# Fitting a nanobody to the ribonuclease P protein

How does a binder grip a surface that is both greasy and positively charged? This site on the ribonuclease P protein component from Gammaproteobacteria sets aromatic and aliphatic side chains among lysines and arginines, spread over helix, strand and loop. A partner has to cover the nonpolar patches without stranding the polar groups beside them.

The target sequence: MNRESRQKDDAKDGDGKPSRSFPRARRLLRTRDYARVFKNPRRSSDRYFTVLARTRTSFLPDGPNAPRLGLAIAKKQLRRAVDRNRVKRLVREYFRSEVLPIDHSPQDYVVMARSAVREASNTQLRTSLAEHFERLRRRSPSDTQGPVA

The starting binder, a 125-residue nanobody: QVQLQESGGGLVQPGGSLRLSCAASGFTDDILQMGWFRQAPGKEREFVAASNWFFDITNYADSVKGRFTISTDNAKNTVYLQMNSLNSGDTAVYYCAAMPLYISSLSGGGVYDYWGQGTQVTVSS

Computed backbone of the complex, before any changes:
Amino acid sequence: MNRESRQKDDAKDGDGKPSRSFPRARRLLRTRDYARVFKNPRRSSDRYFTVLARTRTSFLPDGPNAPRLGLAIAKKQLRRAVDRNRVKRLVREYFRSEVLPIDHSPQDYVVMARSAVREASNTQLRTSLAEHFERLRRRSPSDTQGPVA
Amino acid sequence: QVQLQESGGGLVQPGGSLRLSCAASGFTDDILQMGWFRQAPGKEREFVAASNWFFDITNYADSVKGRFTISTDNAKNTVYLQMNSLNSGDTAVYYCAAMPLYISSLSGGGVYDYWGQGTQVTVSS
């Protein structure tokens, strides 16, 4: 539990690192942004997380090389605020340090956490996130296919 | 076993209304999202509406926005589709679908893992 509050992916780098440069443009801030992802996302899931992804399509310029992150950490899954904040911090740090540098696609991601994250180490959670983002990066963007049987 | 059962389909005149229901049973994990799809003869299945229970967010296809309303009874794992101002373009088999929060680590493709058998909606002039 307290380990997450002391451990950082890149939060404290000793020199005022750009960990504070996770700008609002890289976040899903409005309900409509989440709704767009939920309408027809690609999904990767395990016991810790469900990660949804959807390619932005637009007739307007939208910065096609800039993925964005939304978080959906429900009280039903993690009742204590400290547990939710730990997970939010871990996911944001992972996204900033491991996703943004290599993923230049116009993808909107939503990360949802399940109650099992409370009992997991930060290493287990990072490993899970790595697998989800790798799977979603390798799949076809903007998929409108039917359900998997 | 997981099952989805639609009801409420039928024949209706243009401009009329129908209310579809879909009851979900057998789920061991929370349901993340339930939705409605439809398939007209000779066409591909298309999205109609969905309710995300995590955020209490609803989504609609452009062709039904303003006319259809999705709602849920989470205590009963039931989703409803109120369809108003029906026209001939709404004639189709309507399918309920569910996406649980958890799926097997071996699956990784589609959005919805479970589907109902469908209920016919026919709008005839």

Residues are numbered sequentially along each chain, not by an antibody scheme. Every structure and effect described here is computed rather than measured.

At the start, the binder's CDR2 loop lies against target A35, F38 and A74, while CDR3 reaches target R43, T50 and R114. Each round mutates the working design, the best so far, and is compared with it.

## Round 1: F54W

F54W leaves the binder's predicted hold on the target about as it was. In CDR2, F54 packs against target A74 and M112. Tryptophan keeps only A74, and the backbone of binder Y60 loses a hydrogen bond to target K39. The larger ring brings no evident benefit, so the starting design stays.

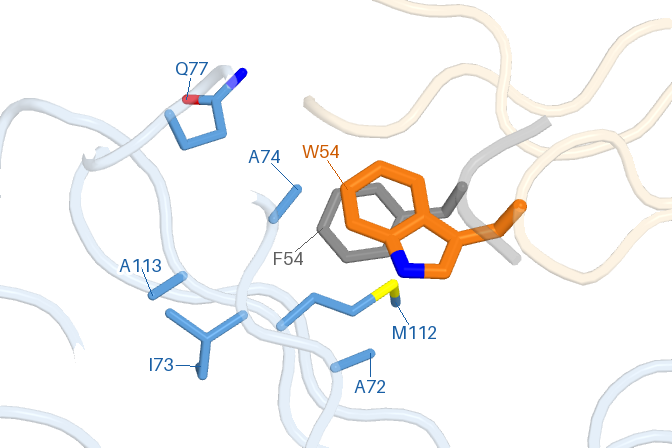
F54W near target A74 and M112, with the old side chain gray, the new one orange and target residues blue. Only one of the repeated predictions is pictured each time, with dashes for its possible hydrogen bonds; the description keeps to bonds found in a majority of the models.

## Round 2: F54L

With F54L, predicted binding stays put. Leucine also keeps target A74 and gives up M112. The pose shifts, and binder Y60 and G108 lose backbone hydrogen bonds to target K39 and R139. Position 54 seems to accept hydrophobic side chains of quite different sizes. F54 remains for now.

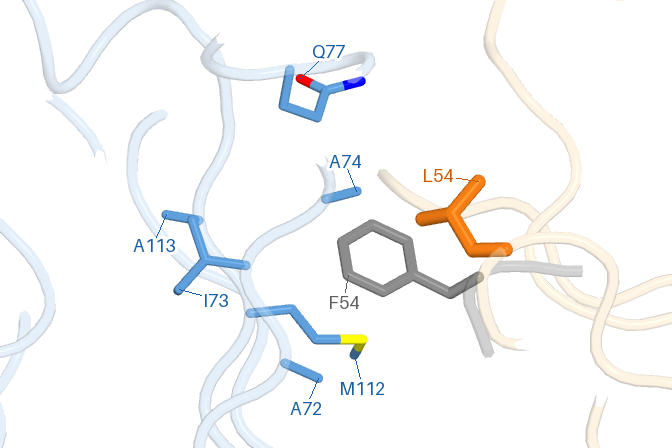
F54L with target A72, I73, A74 and M112.

## Round 3: N52T+F54W+L106K

The outcome of N52T+F54W+L106K is a predicted gain in binding. In CDR2, T52 rests on target F38 as asparagine did, while W54 touches target A74 and K76. CDR3 position 106 has no steady contact before or after.

The pose shifts: binder F55 trades target F38 for I73 and A74, binder I57 trades target T31 for Y34, and binder Y60 loses its bond to target K39. A better-seated CDR2 could explain the gain, but no single mutation can take the credit, and F54W alone was neutral. All three enter the working design.

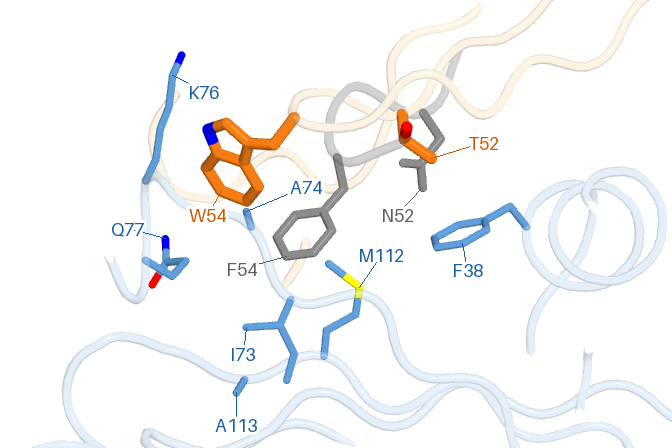
F54W and N52T with target F38, A74 and K76.

## Round 4: Y102S

Y102S is predicted to preserve affinity. The CDR3 tyrosine lies against target S45, D46 and R114, whereas serine only grazes target R43. Losing a whole ring at so little cost suggests that its packing contributes little. The mutation is not kept.

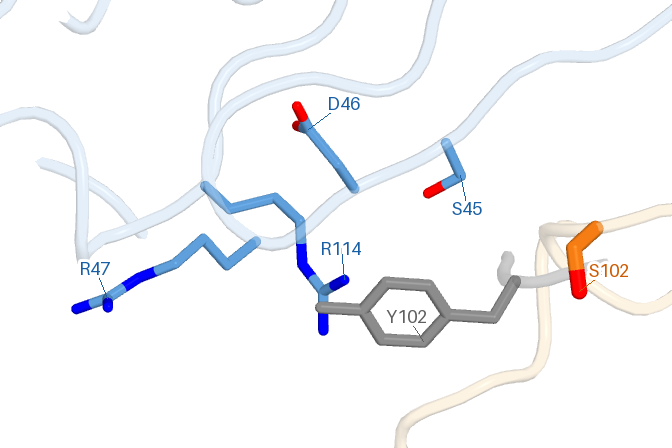
Y102S with target S45, D46, R47 and R114.

## Round 5: D56G

Predicted binding goes up with D56G. Neither residue at this CDR2 position touches the target steadily, and the only contact change is that binder Q33 stops packing on target F38. The contacts do not explain the gain, though glycine may allow a backbone shape that suits the loop. G56 joins the working design.

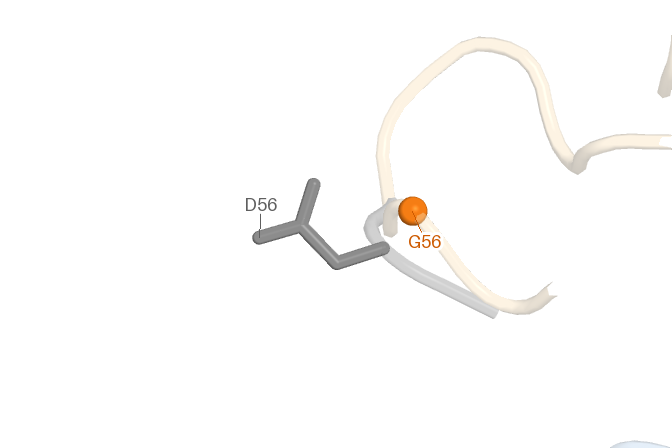
D56G, with no target residue close enough to draw.

## Round 6: T52V+T58E+G108D

T52V+T58E+G108D leaves the modelled grip essentially unchanged. V52 covers target F38 much as the similarly shaped threonine does. E58 in CDR2 and D108 in CDR3 find no steady partners, where their predecessors brushed target A35 and R43.

In the shifted pose, binder D29, D30 and Y60 gain polar links to target R114, Q77 and K39, while binder L32, F55 and I57 lose packing on target L52, I73 and Y34. These changes may cancel. None of the mutations is kept.

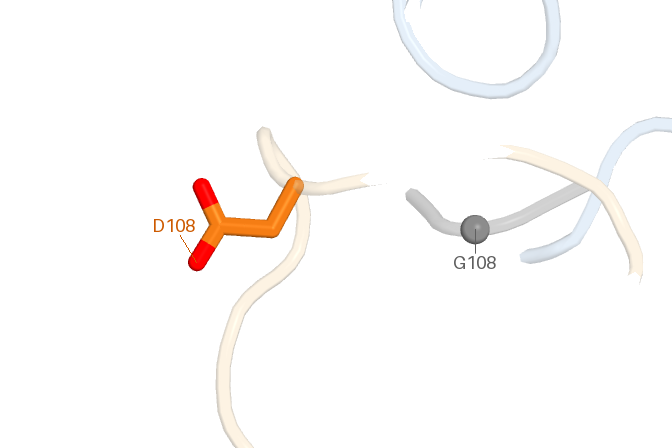
G108D, with the old binder laid onto the new pose and no target residue near enough to draw.

## Round 7: Q33R

For Q33R, predicted binding falls sharply. In CDR1, Q33 hydrogen-bonds to the backbone of target F38. Arginine instead bonds to the backbone of target K39 and packs against both residues, while binder N59 loses its bond to the backbone of target A35. The longer, positive side chain probably disturbs a close polar fit beside the target's lysine. Q33 stays.

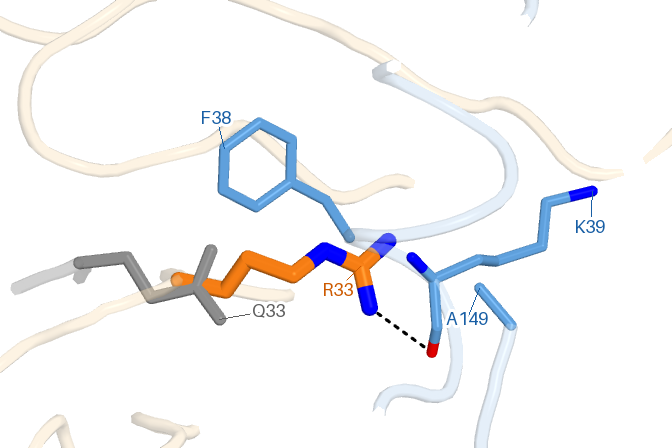
Q33R with target F38, K39 and A149.

## Round 8: N59S

The outcome of N59S is a large predicted loss of binding. This CDR2 asparagine hydrogen-bonds to the backbone of target A35 and packs against A35 and K39. Serine barely reaches K39, and the pose shifts. It can form hydrogen bonds too, but appears too short to make this one. N59 stays.

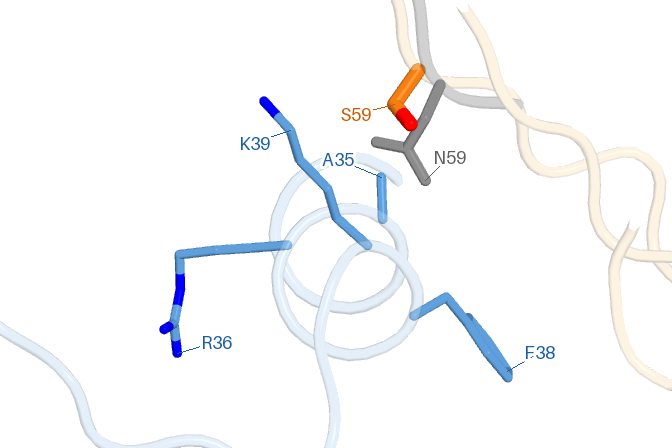
N59S with target A35, F38 and K39.

## Round 9: I57T+I103V+G108M

I57T+I103V+G108M is predicted to lower affinity greatly. I57 covers target Y34, A35 and F38, whereas the smaller, more polar threonine contacts only T31. In CDR3, V103 loses isoleucine's packing on target R43 and its backbone bond to target S45, while M108 picks up target R139.

The pose shifts, and binder D29 and D30 gain salt bridges to target R114 and K76, evidently without making up the loss. Uncovering the aromatic patch is a plausible cause, but the mutations are not tested separately. All are dropped.

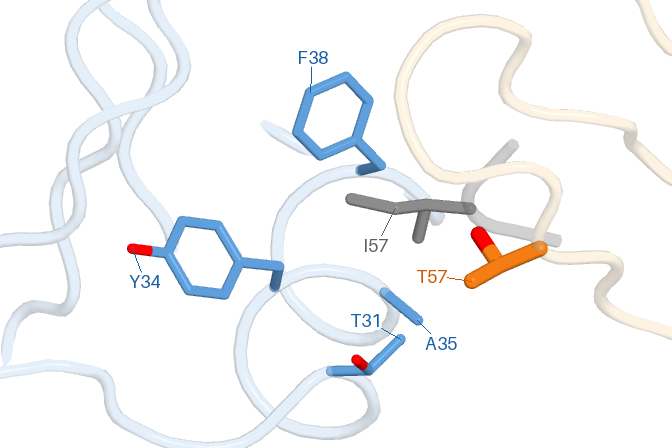
I57T with target T31, Y34, A35 and F38.

## Round 10: F55Y+T58S+L101M

Modelled binding drops steeply with F55Y+T58S+L101M. Y55 keeps target A72 and A74 but swaps I73 for M112, and its neighbor W54 loses target A74. Position 58 still just brushes target A35. In CDR3, L101 packs on target T50 and bonds to it through the backbone, while methionine only skims S45, T50 and R114.

Either a hydroxyl in a nonpolar patch or the lost CDR3 anchor could be responsible. The working design is unchanged.

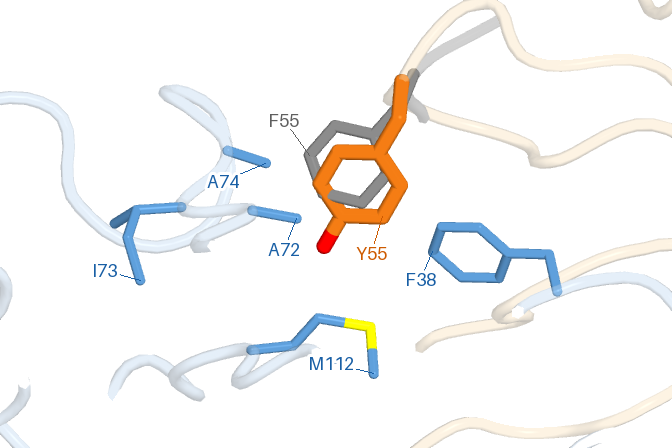
F55Y with target A72, I73, A74 and M112.

## Round 11: I57F

I57F loosens the predicted hold. Phenylalanine keeps target Y34 and F38 but exchanges A35 for T31, and binder F55 gains target M112. Hydrophobicity alone is apparently not enough: branched isoleucine may fit against this helix better than a flat ring. I57 stays.

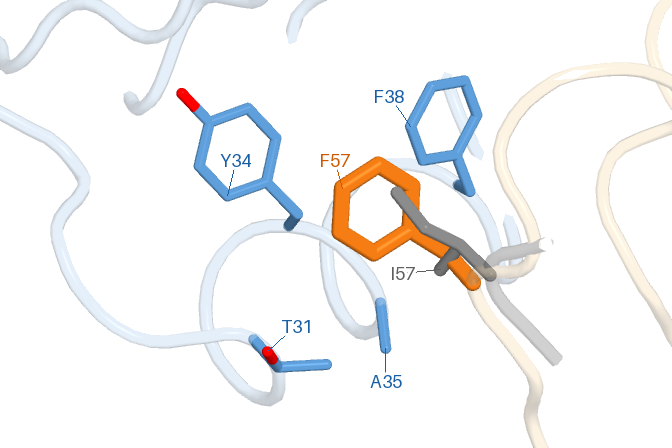
I57F with target T31, Y34, A35 and F38.

## Round 12: Y102M

On Y102M, the prediction is that binding holds steady. Methionine keeps target R114 and touches D46 in place of S45, while binder I103 gains target S44. Together with the serine result, this suggests a tolerant position. Y102 is retained.

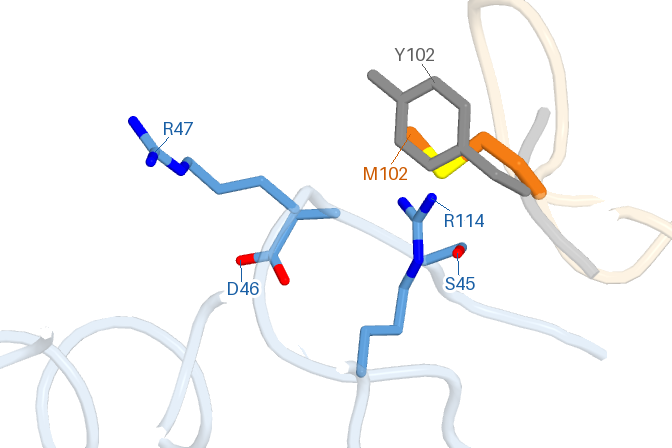
Y102M with target S45, D46, R47 and R114.

## Round 13: P100L

P100L yields a predicted gain in binding. Both residues make a backbone hydrogen bond to target R43, so the change shows up next door. As the pose shifts, binder L101 adds packing on target Q77, M112 and R114, although binder L32 leaves target L52. Removing proline's ring constraint may let CDR3 settle more closely. L100 is carried forward.

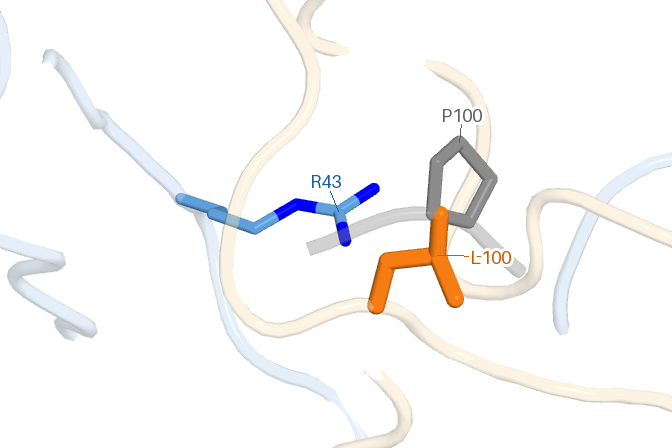
P100L beside target R43.

## Round 14: N59D+L101N+I103V

N59D+L101N+I103V is predicted to weaken affinity severely. D59 forms a salt bridge with target K39 but loses the bond to the backbone of target A35, which fits aspartate's lack of an amide donor. N101 keeps only packing on target T50, giving up the backbone bond and leucine's wider contacts. V103 loses the backbone bond to target S45.

The pose shifts, and binder D29 loses its salt bridge to target K76. With several anchors gone at once, blame cannot be assigned. All three mutations are discarded.

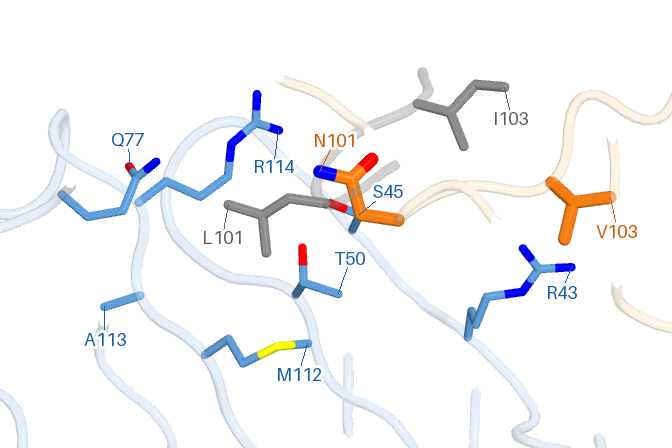
L101N and I103V with target S45, T50, Q77, M112 and R114.

## Round 15: F55W+M99W+G108Q

With F55W+M99W+G108Q, expected binding goes down. W55 touches the same target residues as phenylalanine: A72, I73 and A74. In CDR3, W99 adds target F38 and L52 to methionine's P41 and R43, while binder V111 loses target P41. Position 108 has no steady contact either way. The bulky rings may crowd the interface, but the contacts give no clear explanation. The set is rejected.

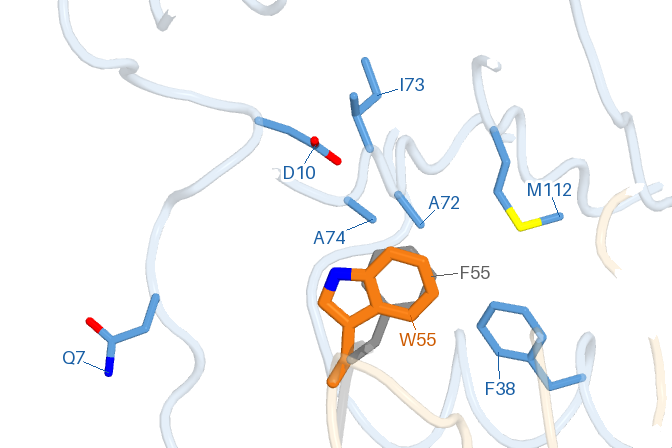
F55W with target F38, A72, I73 and A74.

## What this target wants

The best design carries N52T+F54W+D56G+P100L+L106K. It is predicted to bind far better than the start, with a confidently modelled interface.

The final sequence: QVQLQESGGGLVQPGGSLRLSCAASGFTDDILQMGWFRQAPGKEREFVAASTWWFGITNYADSVKGRFTISTDNAKNTVYLQMNSLNSGDTAVYYCAAMLLYISSKSGGGVYDYWGQGTQVTVSS

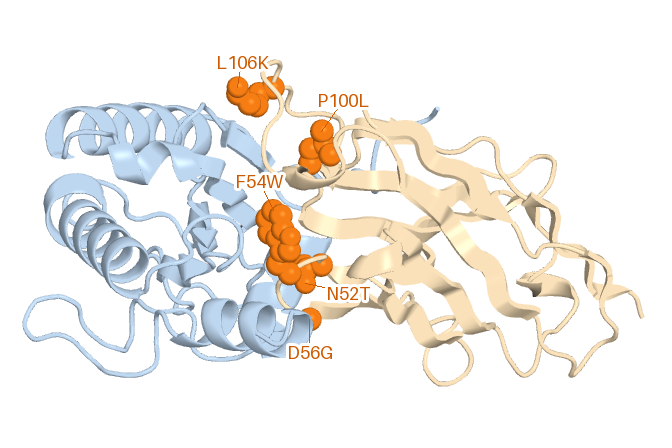
The final complex, with the target pale blue, the binder pale orange and side chains that differ from the start as orange spheres.

The predictions favor neutral amides at binder Q33 and N59, reaching the backbone of target F38 and A35, and a branched hydrophobe at I57, covering target Y34, A35 and F38. Binder T52 sits on target F38, while W54 and F55 cover the stretch around target A74, though position 54 tolerated several hydrophobes in the starting design.

In CDR3, the models favor leucines at 100 and 101 and retain I103, with backbone bonds to target R43, T50 and S45 respectively. The support for L101 and I103 comes only from combined mutations. Binder D29 and D113 pair with target K76 and R43. Position 102 is permissive, and glycine is preferred to aspartate at 56 despite making no steady contact.

The predictions argue against arginine at 33, serine at 59 and phenylalanine at 57. More tentatively, they discourage polar replacements at 57 and 101, added bulk at 55 and 99, and gaining salt bridges at the expense of backbone hydrogen bonds and close packing.